The target is a DUF721 domain-containing protein from Chitinophagaceae.

Target sequence: MNSEMNMGEAMQAFLNKSKLKKGIQAQQLTEVWENMMGKTVARYTEKLQLVNHTLFISTHVAPLRHELMYQRETIMQRVNEILGADTVKEVVIR

Starting nanobody, numbered sequentially along the chain: QVQLQESGGGLVQAGGSLRLSCAASGSDLIIFHMGWYRQAPGKQREFVAISRILGTDYAGSVKGRFTISRDNAKNTVYLQMNSLEPEDTAVYYCNVKAEDGDYWGQGTQVTVSA

Computed backbone of the complex, before any changes:
């Protein structure tokens, strides 16, 4: 391949690839969560997002939030088993 | 309200295996814990195993022999009982802790003959 692609073209290609990867990863995360936790818990999960190896999980149901806090290490381990080692390094429950 | 359907009890010889099942249905409530307790004749009911949404705990007397598992999609808990001993003879009760309270199954008899 010719290496003459200008910086603007290279940057745009990188950004497009990153958007597609984030979309695929987000869909995978939602499916993993539902399979791990079941439909009811997934329904009550307000936010589920992976950013810079930090998994953010939020719910307005206080007993569920407390249970998730208790299970943070297990959540990290199970997600990493499915999505790959070192995918999640920290779990934050809000 | 949650409804519980237990199955899998019976008679087995020492060294044998049984698998108990307990399915929870009847509402869209969050179920936090599903587990098993047992009560032998003349004794108090004792904890056997519990499955949280993630993770498990066991009574010391059954560790290594019993395995609890949970299918969150079906709200069903299983107890695989291996290397059964006559001392495991008891009525086994499913227990479910949901967001609105605790529920108990009717019990299923497990009898282990020498």
């Amino acid at each position: 391949m010719n290496s003459e692609m200008n910086m603007g073209e290279a940057m745009q290609a990188f950004l497009n690839k990153s958007k597609l990867k984030k979309g695929i990863q987000a869909q995978q995360l939602t499916e993993v969560w539902e399979n791990m936790m079941g439909k009811t818990v997934a329904r009550y999960t307000e936010k589920l997002q992976l950013v810079n190896h930090t998994l953010f999980i939020s719910t307005h149901v206080a007993p569920l939030r407390h249970e998730l806090m208790y299970q943070r290490e297990t959540i990290m381990q199970r997600v990493n088993e499915i999505l790959g080692a070192d995918t999640v390094k920290e779990v934050v429950i809000r | 309200q949650v409804q519980l359907q237990e199955s899998g009890g019976g008679l087995v010889q020492a060294g044998g295996s049984l698998r108990l099942s307990c399915a929870a249905s009847g509402s869209d409530l969050i179920i936090f814990h599903m587990g098993w307790y047992r009560q032998a004749p003349g004794k108090q009911r004792e904890f056997v195993a519990i499955s949280r949404i993630l993770g498990t705990d066991y009574a010391g007397s059954v560790k290594g022999r019993f395995t609890i598992s949970r299918d969150n999609a079906k709200n069903t808990v299983y107890l695989q009982m291996n290397s059964l001993e006559p001392e495991d003879t008891a009525v086994y009760y499913c227990n479910v802790k949901a967001e609105d309270g605790d529920y108990w199954g009717q019990g299923t008899q497990v009898t282990v003959s020498a």

All structures and outcomes here are computed predictions, and none has been checked by experiment.

## Step 1: D57E

The swap D57E in the nanobody's CDR2 ranks better than the start and becomes the working design. The starting nanobody has no reliably placed binding mode to compare with. E57 keeps the negative charge on a longer side chain but makes no consistent contact with the target, so the contacts do not explain the gain.

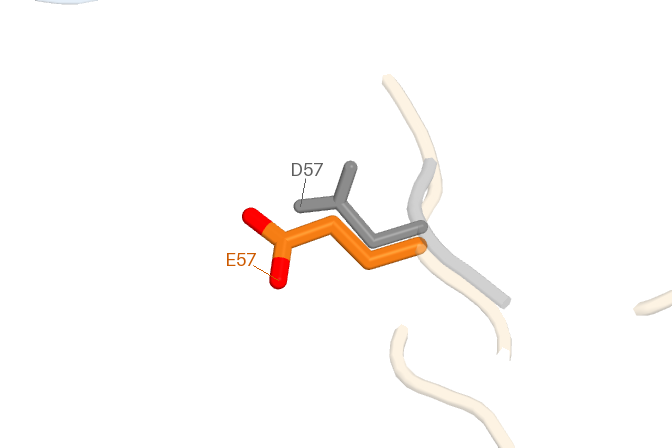
D57E, with no target residue near enough to draw; close-ups show the old side chain in gray, the new one in orange and target residues in blue. Here and below, any dashes link polar atoms that lie close in one sampled model; the discussion ignores those that don't recur across predictions.

## Step 2: L54V

With L54V in CDR2, the ranking is about level, and leucine stays. L54 lies against the target's M37, T74 and I75, and its backbone hydrogen-bonds to Q71. Valine keeps that packing and also leans on Q71, but loses the hydrogen bond. The changes may roughly cancel on this largely nonpolar patch.

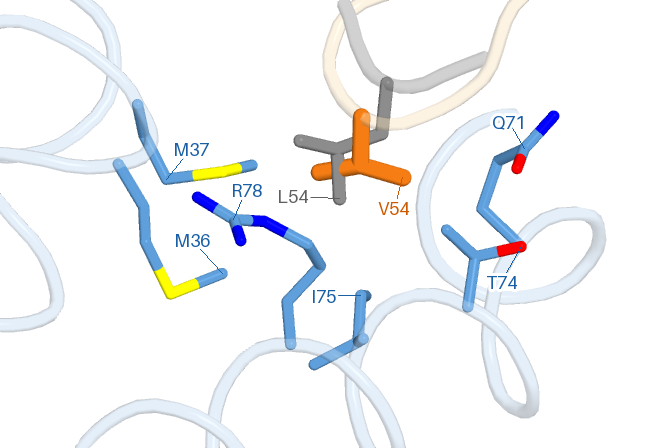
L54V beside target residues M36, M37, Q71, T74, I75 and R78.

## Step 3: L54H

L54H ranks far worse. Where leucine covers the target's M37, T74 and I75, histidine leaves the nanobody without a dependable predicted placement. A polar, rigid ring is probably a poor match for the methionine and isoleucine there.

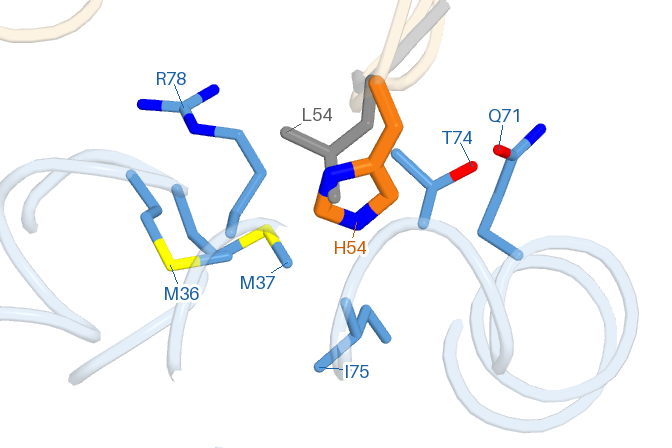
L54H with the target's M36, M37, Q71, T74, I75 and R78.

## Step 4: L54R

Predicted affinity is much lower with L54R. Leucine's contacts again give way to an uncertain binding mode. Arginine would bring a long, charged side chain onto a nonpolar surface near the target's own R78, which plausibly disfavors it.

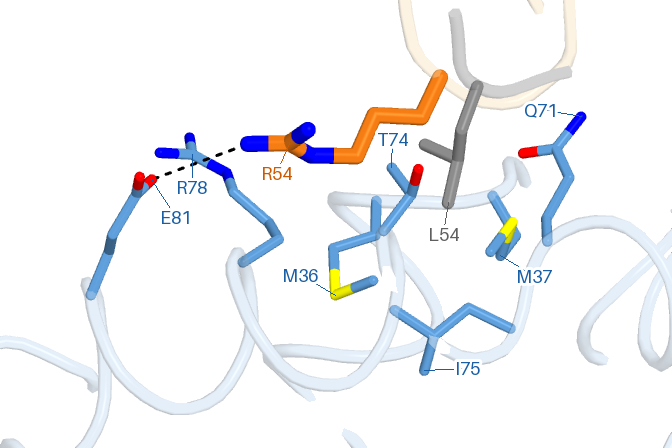
L54R among target residues M36, M37, Q71, T74, I75, R78 and E81.

## Step 5: F32L

F32L, in CDR1, ranks better and joins the working design. Phenylalanine rests on the target's P63, L64 and E67, while leucine keeps only P63 and L64. Elsewhere, the nanobody's I53 gains contact with E67 and its E99 with P63. Its I30 leaves L64, and framework residue N72 loses both a hydrogen bond to the target's M36 backbone and contact with M37. The smaller side chain may let the loops settle more comfortably while still covering the nonpolar pair.

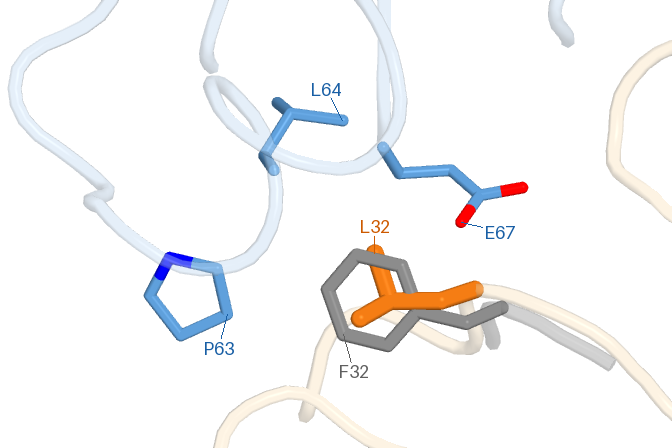
F32L next to the target's P63, L64 and E67.

## Step 6: I30Y and L54F

Together, I30Y in CDR1 and L54F in CDR2 rank far worse. In the working design, I30 sits against the target's Y44 and V61, and L54 against M36, M37, T74 and I75. With both aromatic rings in place, the complex is no longer modelled with confidence. Crowding is a likely cause, but it cannot be pinned on either swap.

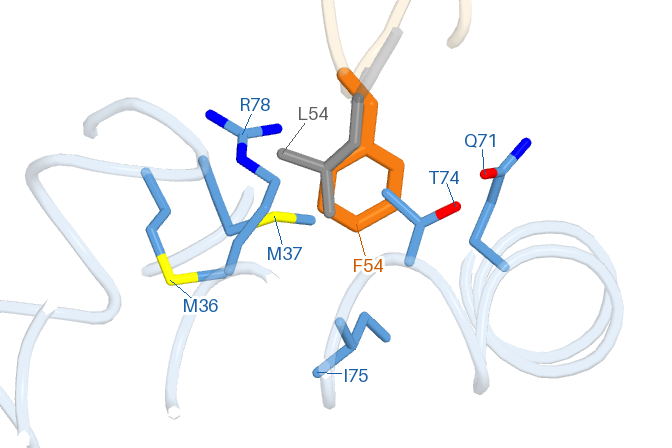
L54F with target residues M36, M37, Q71, T74, I75 and R78.

## Step 7: R52M

The CDR2 swap R52M lowers predicted affinity sharply. R52 forms a salt bridge with the target's E67 and lies along Y70 and Q71, whereas methionine only grazes Q71. The nanobody's H33 picks up a hydrogen bond and packing with E67, without making up the loss. A long side chain alone seems insufficient here.

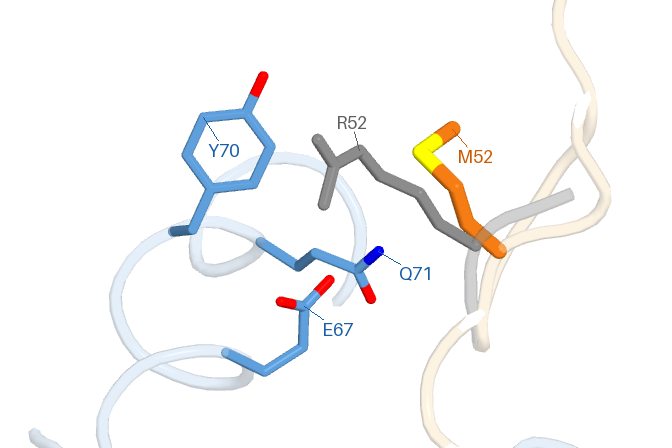
R52M near the target's E67, Y70 and Q71.

## Step 8: I53Q

The design ranks worse with I53Q in CDR2. Isoleucine contacts the target's M37 and E67, and glutamine retains only M37. The nanobody's E99 also comes away from P63. The amide gains no hydrogen bond in return, suggesting that a hydrocarbon side chain suits this spot better.

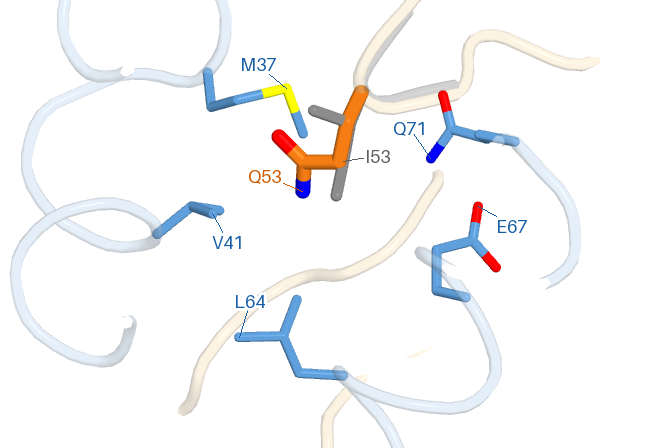
I53Q amid target residues M37, V41, L64, E67 and Q71.

## Step 9: L54I

L54I gives lower predicted affinity. Isoleucine keeps leucine's contacts with the target's M37, T74 and I75 and the backbone hydrogen bond to Q71, but misses M36, while neighboring I53 gains the target's V41. Valine did without M36 at no evident cost, so that loss is not a full explanation. The site appears sensitive to exact shape, even among aliphatic residues.

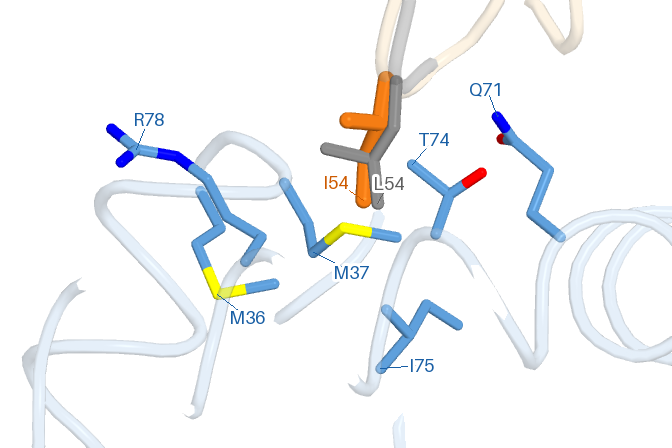
L54I against the target's M36, M37, Q71, T74, I75 and R78.

## Step 10: R52K

R52K ranks worse, although it preserves the positive charge. Lysine loses arginine's salt bridge to the target's E67 and its contact with Y70, and merely brushes Q71. The nanobody's H33 again engages E67. Taken with methionine, this suggests that the position needs arginine's reach and flat guanidinium group as well as its charge.

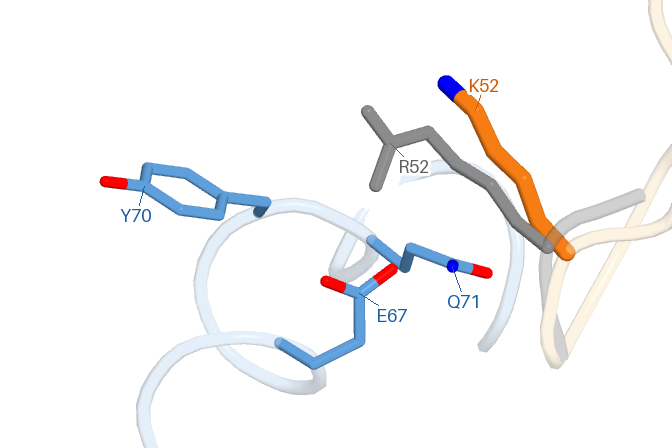
R52K alongside target residues E67, Y70 and Q71.

## Step 11: I53L

Predicted affinity is higher with I53L, which is carried forward. Leucine holds isoleucine's contacts with the target's M37 and E67 and adds a backbone hydrogen bond to Q71, though the nanobody's E99 loses P63. Moving the branch away from the backbone may let the loop approach Q71 while keeping the nonpolar character that glutamine lacks.

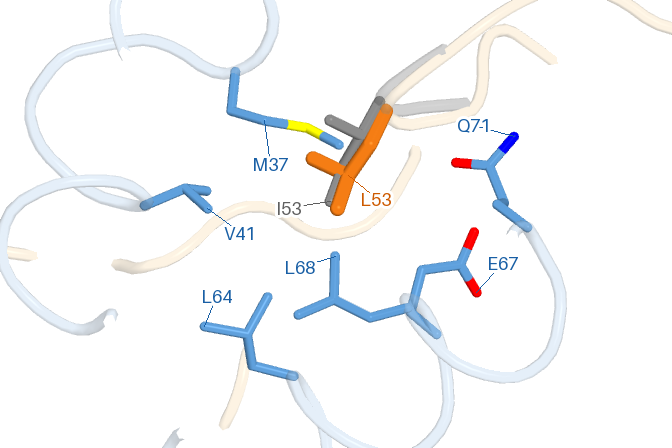
L53 replacing I53 (I53L), with the target's M37, V41, L64, E67, L68 and Q71.

## Step 12: G55N and E99V

Combining G55N in CDR2 with E99V in CDR3 ranks worse. G55 has only a glancing contact with the target's R78, and asparagine hydrogen-bonds to Q71. Valine sits firmly on the target's V61 and P63, which E99 just skims, but the nanobody's I30 loses V61. Both new residues gain contacts without benefit overall, and this step cannot separate their effects.

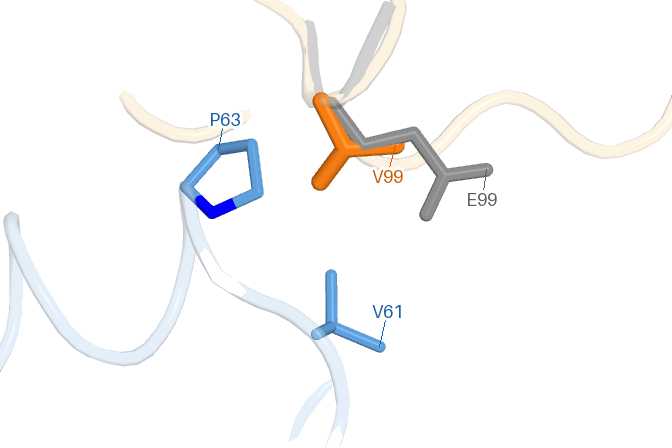
E99V beside the target's V61 and P63.

## Step 13: D28G and I30R

The CDR1 pair D28G and I30R ranks far worse. Glycine removes D28's salt bridge with the target's R43. I30 covers the target's T40, Y44 and V61, whereas arginine keeps only Y44, hydrogen-bonds to it and puts a positive charge close to R43. New contacts from the nanobody's L53 to V41 and E99 to V61 do not compensate. Trading attraction to R43 for repulsion probably matters, though neither swap is isolated.

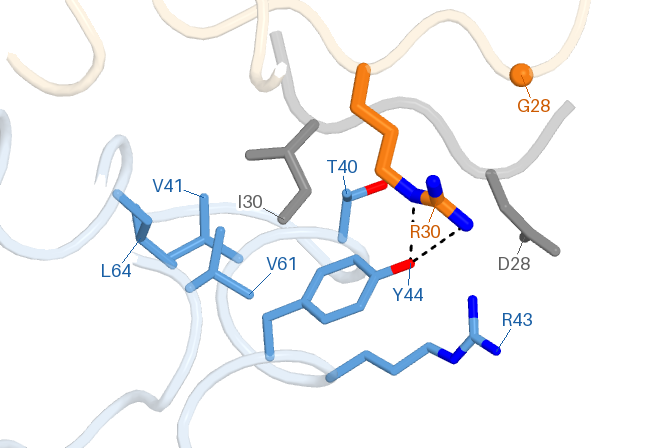
I30R and D28G with target residues T40, V41, R43, Y44, V61 and L64.

## Step 14: G55N

On its own, G55N also ranks worse. Asparagine again replaces glycine's faint contact with the target's R78 with a hydrogen bond to Q71. The nanobody's H33 gains a hydrogen bond to E67, and its L54 gains packing against Q71 and a backbone bond to R78. Meanwhile its I30 leaves T40, and its E57 loses a hydrogen bond to Y70 present in the working design. The contacts give no clear cause, but G55N could account for the drop in step 12, leaving E99V unresolved.

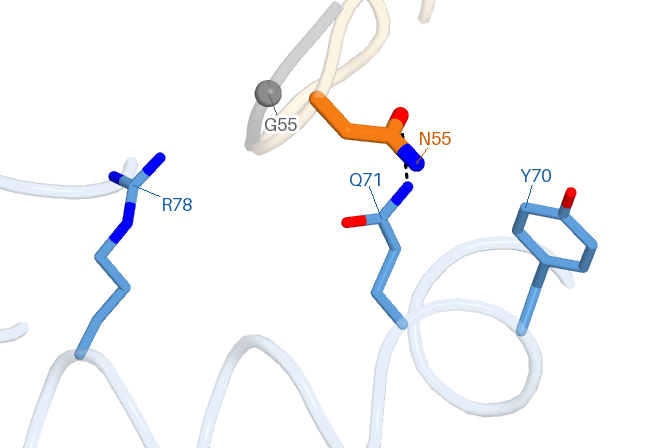
G55N near the target's Y70, Q71 and R78.

## Step 15: K97S

K97S in CDR3 leaves predicted affinity essentially unchanged, and the working design keeps lysine. Neither side chain makes a lasting contact with the target, consistent with a position outside the interface.

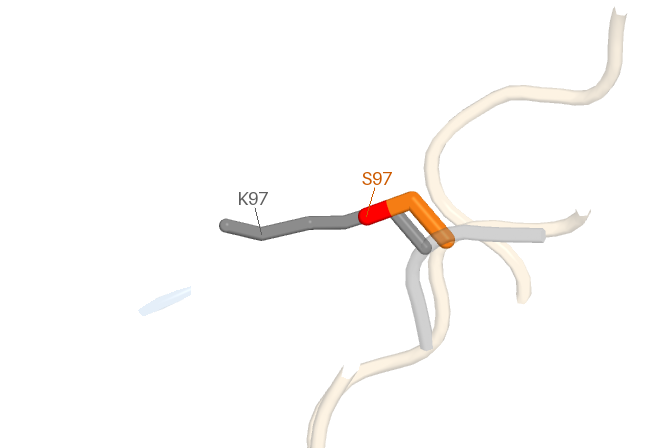
K97S, with no target residue within drawing distance.

## Step 16: H33K and G55M

With H33K in CDR1 and G55M in CDR2, the design ranks better, and both swaps are kept. Histidine only just reaches the target's E67, while lysine forms a salt bridge with it. In place of glycine's slight contact with R78, methionine stretches across the target's Y70, Q71 and T74, and its backbone hydrogen-bonds to Q71. The nanobody's N72 regains its bond to the M36 backbone, while its L53 loses E67 and its E57 loses the bond to Y70. The charge pairing and the broader packing are both plausible contributors, and neither is tested alone.

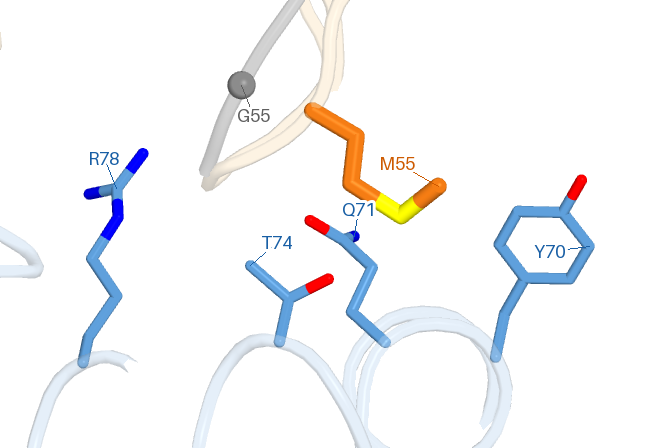
G55M with target residues Y70, Q71, T74 and R78.

## Step 17: L54V

Applied to this working design, L54V ranks better and is kept. Leucine now contacts the target's M36, M37, T74 and I75, with backbone hydrogen bonds to Q71 and R78. Valine gives up M36, adds packing against Q71 and retains both bonds, and neighboring L53 gains the target's L68. In step 2, the same swap lost the Q71 bond and made no real difference. With L53 and M55 now on either side, the smaller residue may let the loop seat more closely, so a neutral swap can be worth revisiting after its neighbors change.

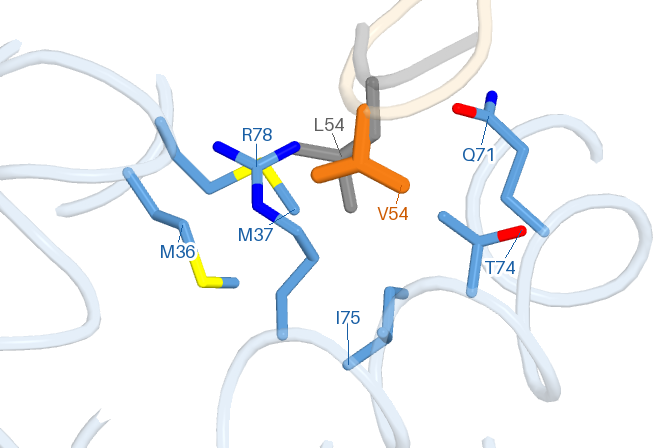
L54V set against the target's M36, M37, Q71, T74, I75 and R78.

## What the predictions favor

The best design overall carries F32L, H33K, I53L, L54V, G55M and D57E. It ranks far better than the start, and its interface is predicted with confidence.

Final sequence: QVQLQESGGGLVQAGGSLRLSCAASGSDLIILKMGWYRQAPGKQREFVAISRLVMTEYAGSVKGRFTISRDNAKNTVYLQMNSLEPEDTAVYYCNVKAEDGDYWGQGTQVTVSA

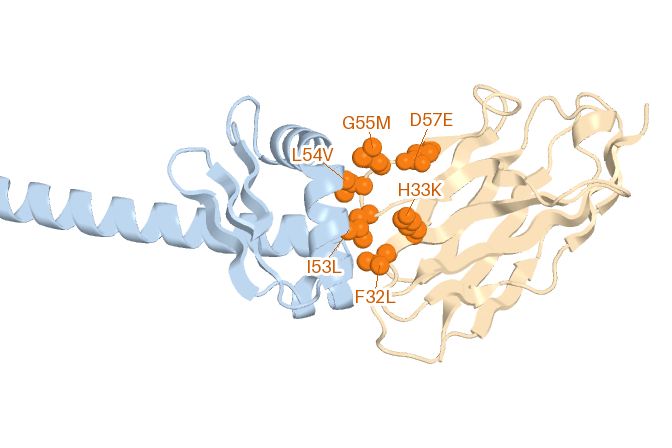
The whole final complex, with the target in pale blue, the nanobody in pale orange and side chains that differ from the start as orange spheres.

CDR1 and CDR2 carry the modelled interface on a mostly helical target surface, helped by framework N72 at the target's M36 and M37. In CDR2, the predictions favor leucine at 53 against the target's M37 and L68, and a compact valine at 54 against M37, Q71, T74 and I75. Methionine at 55, favored together with K33, covers the target's Y70, Q71 and T74. The backbone of this stretch hydrogen-bonds to the target's Q71 and R78. In CDR1, aliphatic I30 and L32 cover the target's Y44, V61, P63 and L64.

Around this packing, the favored design matches the target's charges: R52 and K33 pair with its E67, and D28 with its R43. Arginine at 52 is the best supported of these, since even lysine falls short. Glutamate is preferred to aspartate at 57, for reasons the contacts do not reveal.

The predictions argue against histidine, arginine or isoleucine at 54, glutamine at 53 and asparagine at 55. They also disfavor aromatic rings at 30 and 54 together, and removing D28 while placing a positive charge at 30, next to the target's R43.